# Designing a nanobody against an Xre-like antitoxin protein

The target is an antitoxin Xre-like helix-turn-helix domain-containing protein from Pseudomonadota, possibly just one domain of it.

Target: MKTSTQVSLMVPNEVAWKALKNVIERFNFTKDEALRLMGDMPVSSYYKGIKKLDGNLTRDEKERISLLLGIYKNLRILFVDSSQAMSWINRENTLPPFNGITPRSYLMEGSLMRLAEVRRFLDFWRGY

Starting nanobody: QVQLQESGGGLVQPGGSLRLSCSASGSIFKFNAMGWYRQALGKQRELVANINKSDDTRYIDSVKGRFTISRDNAKNMVYLQMNSLKPEDTAVYFCNAYKGFPPMNTGDGQYWGQGTQVTVSS

The two are predicted to dock like this:
């Protein structure tokens, strides 16, 4: 990532939880997928945070939310049709780094690095 | 409508170098990315390198460190400098331009050149 994310330093937890909730809904991530994307966050922390829109988030978790939000925003900029934008992660992609799997499957490995790689892919094609 | 024309292919010894050029008939700044793809005999066309509007570059692993993509917006040209060439680099190389949605498959490009042959052989 070329620029440091400021989400972990500048954003109240409530704003981060709202962003996470929205991204989960837009991409139709399951609970298990959302936990994986958050680095295997404890289930109780997840449900409490989604329901109350508060709760402590680690620096890693805030960075993951920032990257997920960036992926979402890039797709909204790149696609005119919102349904096409949100379906992109479900379609097999033969280009690196996906090499024949879906971006959704690529992300389910669960590392921060893969979130960053998908964000970088979309940043590249947007061209800022 | 933009037309793309490749040049600079040829026969070269292993370890040698070639520089491919892609000339565009119109302004290239409007494209989200331009790139080079290659197709070896009997194989599917594969990405080699891409360059975006900000001159960020992406390469497949097999050419990383050996190939360099660049562009000249004033001349409407895209280049591929190929060093340390290997027999497995033998292929027809295609220039490609892409506007709009991110590609999902090799070959999704909207504009293609006719290709230039690169042959790496002793």
């Amino acid at each position: 990532m070329k620029t440091s994310t400021q989400v972990s330093l500048m954003v109240p937890n409530e704003v981060a939880w709202k962003a996470l909730k929205n991204v989960i809904e837009r991409f139709n991530f399951t609970k298990d997928e959302a936990l994986r994307l958050m680095g295997d966050m404890p289930v109780s922390s997840y449900y409490k945070g989604i329901k109350k829109l508060d709760g402590n988030l680690t620096r890693d978790e805030k960075e993951r939310i920032s990257l997920l939000l960036g992926i979402y925003k890039n797709l909204r900029i790149l696609f005119v049709d919102s349904s096409q934008a949100m379906s992109w992660i479900n379609r097999e992609n033969t280009l690196p780094p996906f090499n024949g799997i879906t971006p959704r499957s690529y992300l389910m490995e669960g590392s921060l690095m893969r979130l960053a790689e998908v964000r970088r892919f979309l940043d590249f094609w947007r061209g800022y | 409508q933009v037309q793309l024309q490749e040049s600079g292919g040829g026969l070269v010894q292993p370890g040698g170098s070639l520089r491919l050029s892609c000339s565009a008939s119109g302004s290239i700044f409007k494209f989200n990315a331009m790139g080079w793809y290659r197709q070896a005999l009997g194989k599917q066309r594969e990405l080699v390198a891409n360059i975006n509007k900000s001159d960020d570059t992406r390469y497949i692993d097999s050419v990383k460190g050996r190939f360099t993509i660049s562009r000249d917006n004033a001349k409407n040209m895209v280049y591929l400098q190929m060093n340390s060439l290997k027999p497995e680099d033998t292929a027809v190389y295609f220039c490609n331009a892409y506007k709009g949605f991110p590609p999902m498959n090799t070959g999704d490009g909207q504009y293609w050149g006719q290709g230039t042959q690169v042959t790496v052989s002793s």

The site includes the target's helical L78 and W88, a loop around R91 to P96, and a helix from R120 to R126, followed by G127. Numbering is sequential along each chain, without an antibody scheme.

Nothing is measured in a lab: structures and outcomes alike are computer predictions. Each round makes swaps in the template, the best nanobody so far.

## Round 1: N to I at position 52, M to L at position 104

Is this variant predicted to lose affinity?

Result: Yes, predicted affinity falls. The template's N52, in CDR2, packs against target F124 and hydrogen-bonds to its backbone, a bond isoleucine's side chain cannot make. In CDR3, M104 rests against target W88 and R91, with a backbone bond to T94. The variant has no reliable pose, and either swap could be responsible.

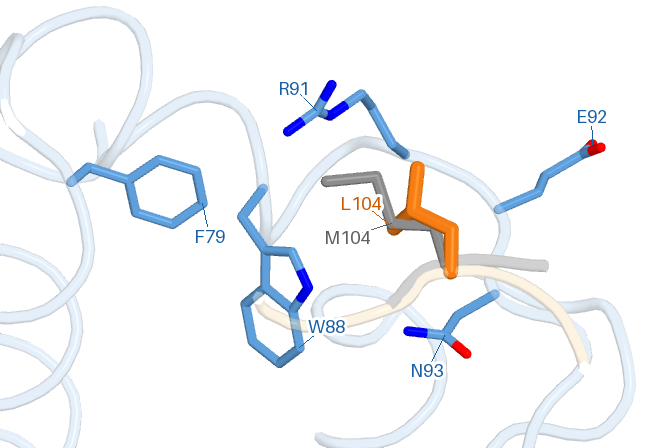
M to L at position 104 near target W88 and R91, with the old side chain gray, the new orange and target residues blue. Each close-up shows one of several predicted models, with close polar atoms joined by dashes; the description keeps to bonds found in a majority of the models.

## Round 2: N to L at position 52, S to I at position 54

How does its predicted affinity compare with the template's?

Result: It falls short. In CDR2, N52 and S54 hydrogen-bond to the backbone of target F124 and G127 respectively. Hydrocarbon replacements may leave that backbone without partners, though the new pose is too uncertain to tell.

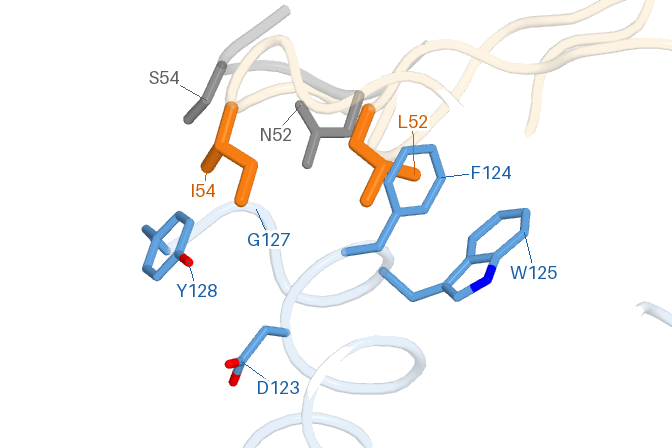
N to L at position 52 and S to I at position 54, laid onto the template's pose near target F124 and G127.

## Round 3: N to G at position 52, P to N at position 102

Do these swaps weaken or strengthen predicted binding?

Result: They weaken it, leaving no dependable pose. Glycine removes the side chain that meets target F124. In CDR3, P102 lies against target L78 and F79, a greasy patch that may suit polar asparagine poorly.

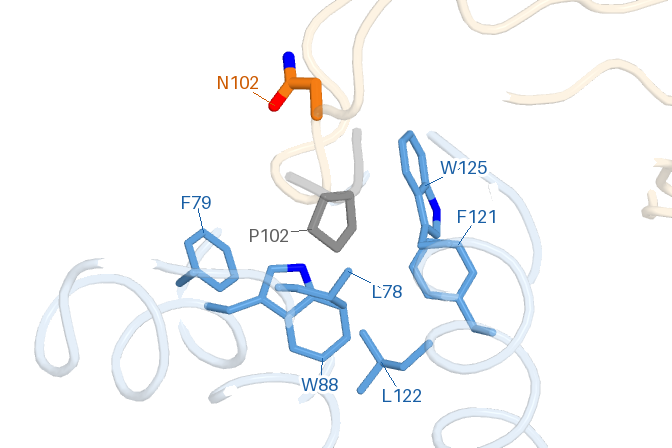
P to N at position 102 near target L78 and F79.

## Round 4: N to R at position 52, P to I at position 102

Is the modelled interaction likely to be reinforced?

Result: No, it is likely undermined, and the docking is uncertain. Arginine can donate hydrogen bonds but may be too long to replace N52 beside target F124. Isoleucine keeps nanobody position 102 hydrophobic but gives up proline's backbone restraint.

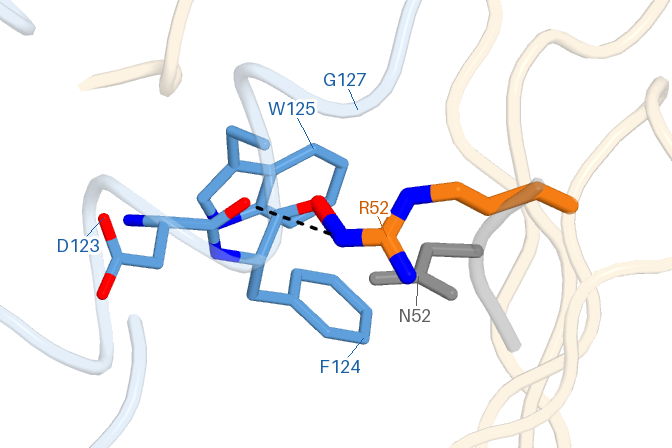
N to R at position 52 near target F124 and W125.

## Round 5: N to Y at position 52, Y to W at position 98

How is this variant expected to bind relative to the template?

Result: More weakly, according to the prediction. The template's N52 meets target F124, while Y98 in CDR3 leans on W125. Both swaps add bulk and could crowd this helix, but no convincing pose emerges to confirm that.

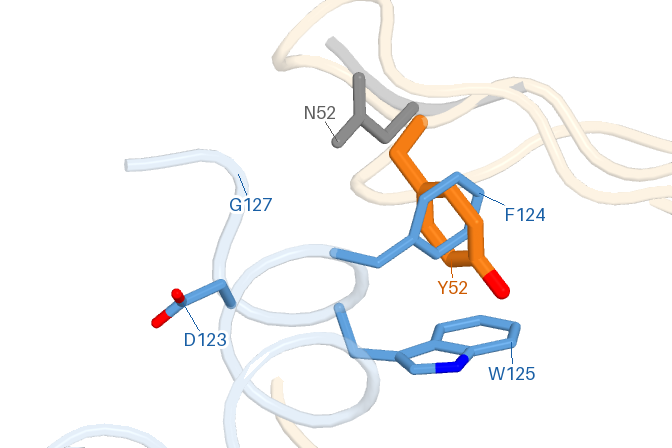
N to Y at position 52, laid onto the template's pose near target F124 and W125.

## Round 6: N to L at position 52, P to S at position 103

Does this variant lose predicted affinity?

Result: Yes, the model expects a loss and cannot place it reliably. In CDR3, P103 contacts target L95 and W125 and bonds through its backbone to N93. Serine offers less packing surface, but the accompanying removal of nanobody N52 could explain the drop alone.

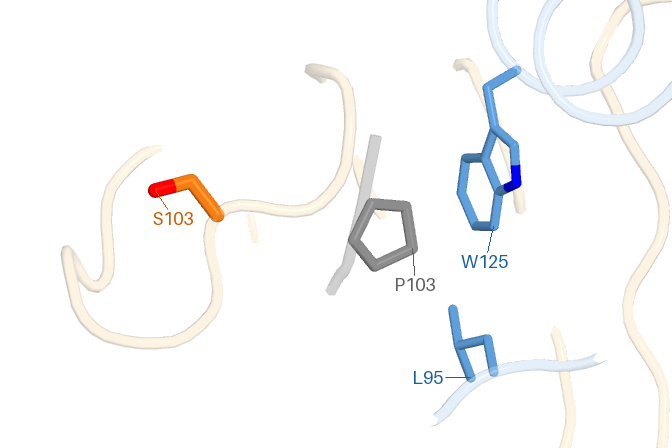
P to S at position 103, laid onto the template's pose near target L95 and W125.

## Round 7: N to V at position 52, S to Y at position 54

How does it compare with the template in expected affinity?

Result: It comes out below, with no trustworthy pose. Valine cannot reproduce N52's bond to target F124, and tyrosine holds its hydroxyl much farther out than S54 does toward G127. Every variant lacking N52 has fared worse, suggesting its short amide matters, although it never changes alone.

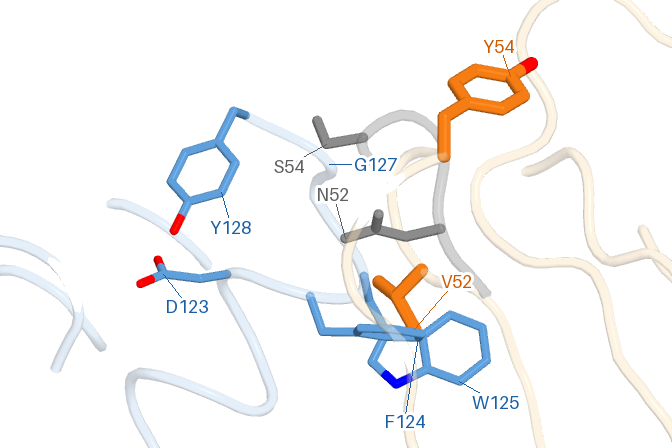
N to V at position 52 and S to Y at position 54, laid onto the template's pose near target F124 and G127.

## Round 8: N to F at position 32, D to G at position 55

Is predicted binding weakened or strengthened?

Result: Weakened. N32 in CDR1 only grazes target W125, and D55 in CDR2 has no lasting target contact. The variant's placement is unresolved, and the contacts do not explain the loss.

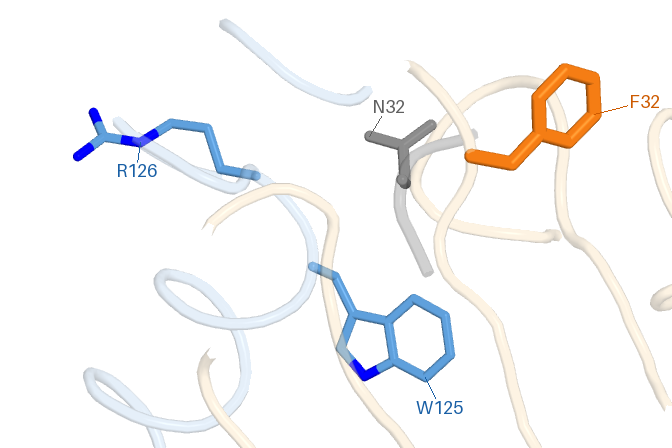
N to F at position 32, laid onto the template's pose near target W125 and R126.

## Round 9: I to Y at position 51, P to I at position 102

Are these swaps likely to reinforce the predicted interaction?

Result: No, they probably undermine it, and no clear pose forms. I51 in CDR2 just brushes target F124, so tyrosine might instead disturb the nanobody's own packing. Replacing P102 may also reshape CDR3 beside target L78 and F79.

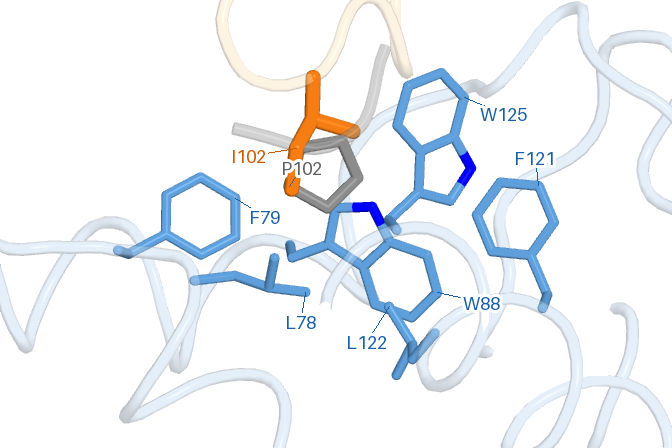
P to I at position 102 near target L78 and F79.

## Round 10: R to L at position 58, M to Y at position 104

How tightly is this variant modelled to bind?

Result: About as tightly as the template, which stays. In CDR2, L58 keeps arginine's contact with target F124 but loses F121. Nanobody Y104 preserves methionine's packing against target W88 and R91 and the backbone bond to T94. Both positions seem tolerant, unless opposing effects cancel.

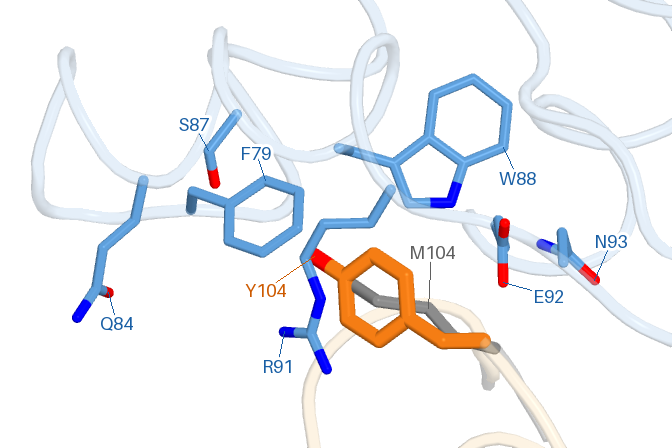
M to Y at position 104 near target W88 and R91.

## Round 11: N to R at position 32, R to L at position 58

Is this variant expected to lose affinity?

Result: No, it gains predicted affinity and becomes the template. Where N32 only skimmed target W125, the longer R32 packs against it and hydrogen-bonds to its backbone. Nanobody L58 again contacts target F124 without F121.

The pose shifts, bringing nanobody F101 against target W88, F121 and L122. Nanobody P102 leaves target F79, and P103 loses L95 and its bond to N93. R32 is the likelier contributor, since L58 also appeared in the neutral round 10, but it is not tested alone.

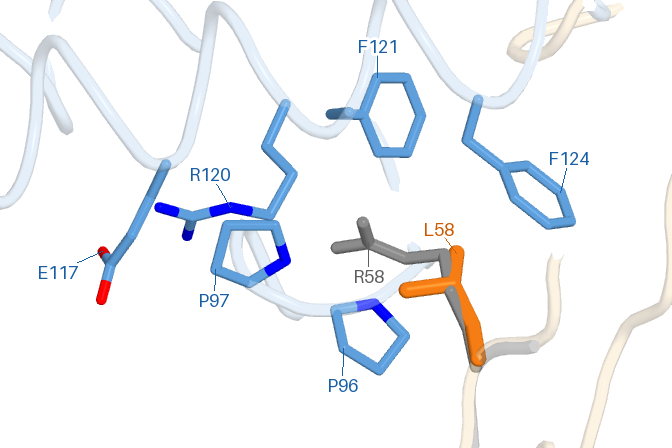
R to L at position 58 near target F121 and F124.

## Round 12: L to M at position 58, Y to Q at position 98

How does its computed affinity compare with the template's?

Result: It outperforms the template, and both swaps carry forward. Nanobody M58 still contacts target F124, Q98 still contacts W125, and A33 in CDR1 now reaches F124. Flexible methionine and slimmer glutamine may let the target's rings settle closer, but the contacts cannot divide the credit.

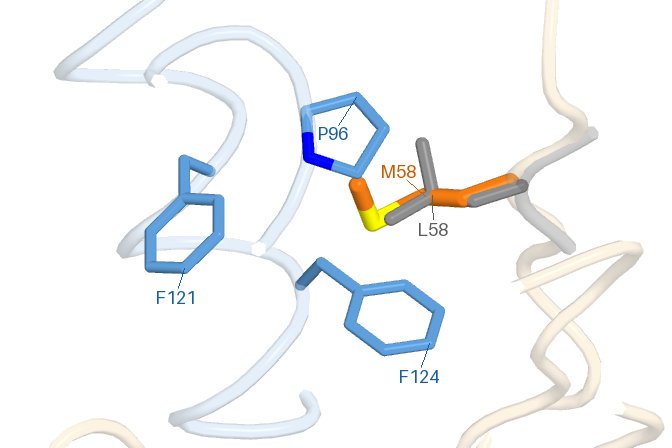
L to M at position 58 near target F121 and F124.

## Round 13: A to L at position 33, P to Q at position 103

Do these swaps strengthen or weaken modelled binding?

Result: They weaken it sharply, and no credible pose remains. The template's small A33 sits against target F124 and W125, where leucine may not fit. Its P103 now lies against target W88, R91 and N93, which the longer glutamine could also crowd.

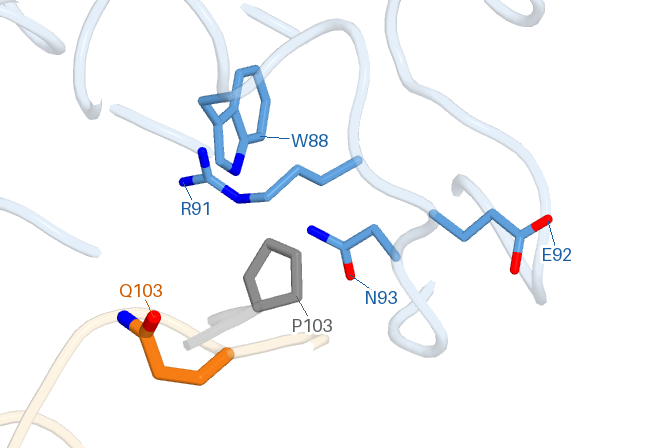
P to Q at position 103 near target W88, R91 and N93.

## Round 14: S to T at position 54, P to S at position 103

Is the computed interaction likely to be reinforced?

Result: Yes, likely reinforced, and this becomes the template. Nanobody T54 loses serine's bond to target G127 and only brushes it. S103 gives up proline's packing and merely grazes target R91, while nanobody P102 loses a backbone bond to W88.

The gains lie elsewhere: nanobody D56 forms a salt bridge with target R120, and M104 packs against R91. The swaps may therefore act indirectly, by letting the loops resettle. S103 also appeared in the weaker round 6 variant, but with a different partner swap and template.

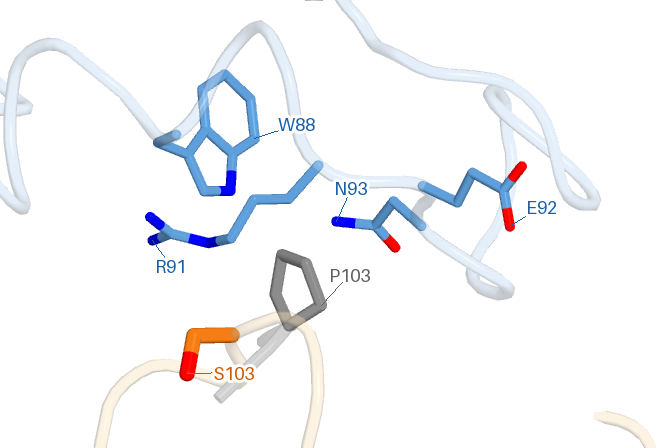
P to S at position 103 near target W88 and R91.

## Round 15: M to V at position 34, N to Y at position 105

How is this variant predicted to bind beside the template?

Result: Much the same, so neither swap is kept. Neither position 34 in CDR1 nor 105 in CDR3 holds a stable target contact, before or after. Nanobody R32 gains a bond to target R126's backbone while M104 leaves R91, changes that may offset each other.

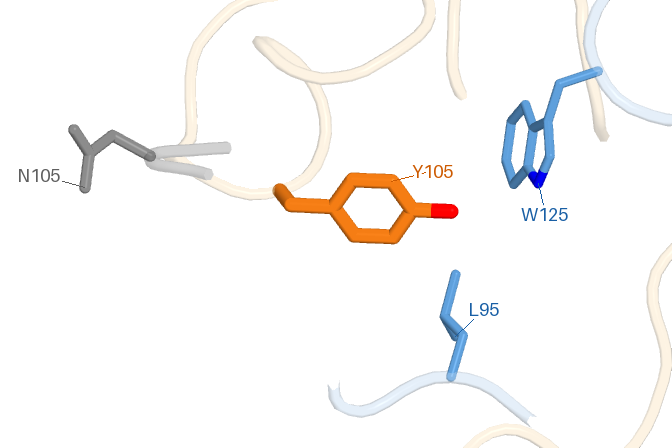
N to Y at position 105 near target L95 and W125, with the template laid onto the variant's pose.

## The final design

The best design comes from round 14 and carries R32, T54, M58, Q98 and S103. It is predicted to bind far better than the start, with moderate confidence in its interface.

Final nanobody: QVQLQESGGGLVQPGGSLRLSCSASGSIFKFRAMGWYRQALGKQRELVANINKTDDTMYIDSVKGRFTISRDNAKNMVYLQMNSLKPEDTAVYFCNAQKGFPSMNTGDGQYWGQGTQVTVSS

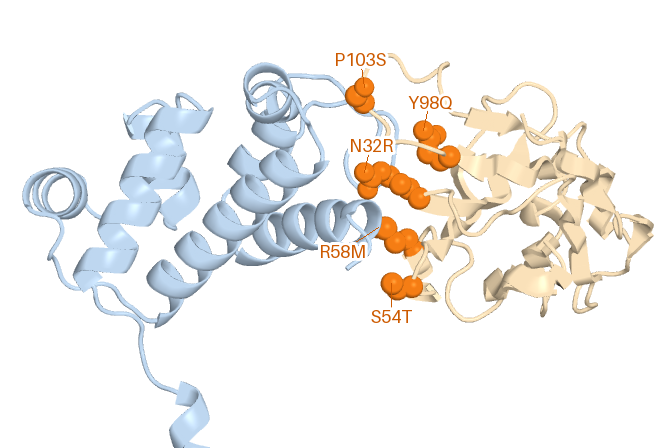
The final complex, target pale blue and nanobody pale orange, with side chains that differ from the start as orange spheres.

## What this target wants

The predictions favor surrounding target F124 and W125. On the nanobody, that means a small A33 against both rings, N50 and a flexible M58 against F124, and Q98 against W125. The short amide of N52 and the long R32 add hydrogen bonds to the backbone beneath those rings, while acidic D56 pairs with target R120.

In CDR3, they favor aromatic F101 against target L78, F79, W88, F121, L122 and W125, supported by P102 against L95 and W125. A small serine suits nanobody position 103, and 104 appears to accept methionine or tyrosine beside target R91.

They disfavor replacing nanobody N52 or P102, placing bulky hydrophobic residues at 54, and combining L33 with Q103. Because every swap comes paired with another, these preferences remain inferences.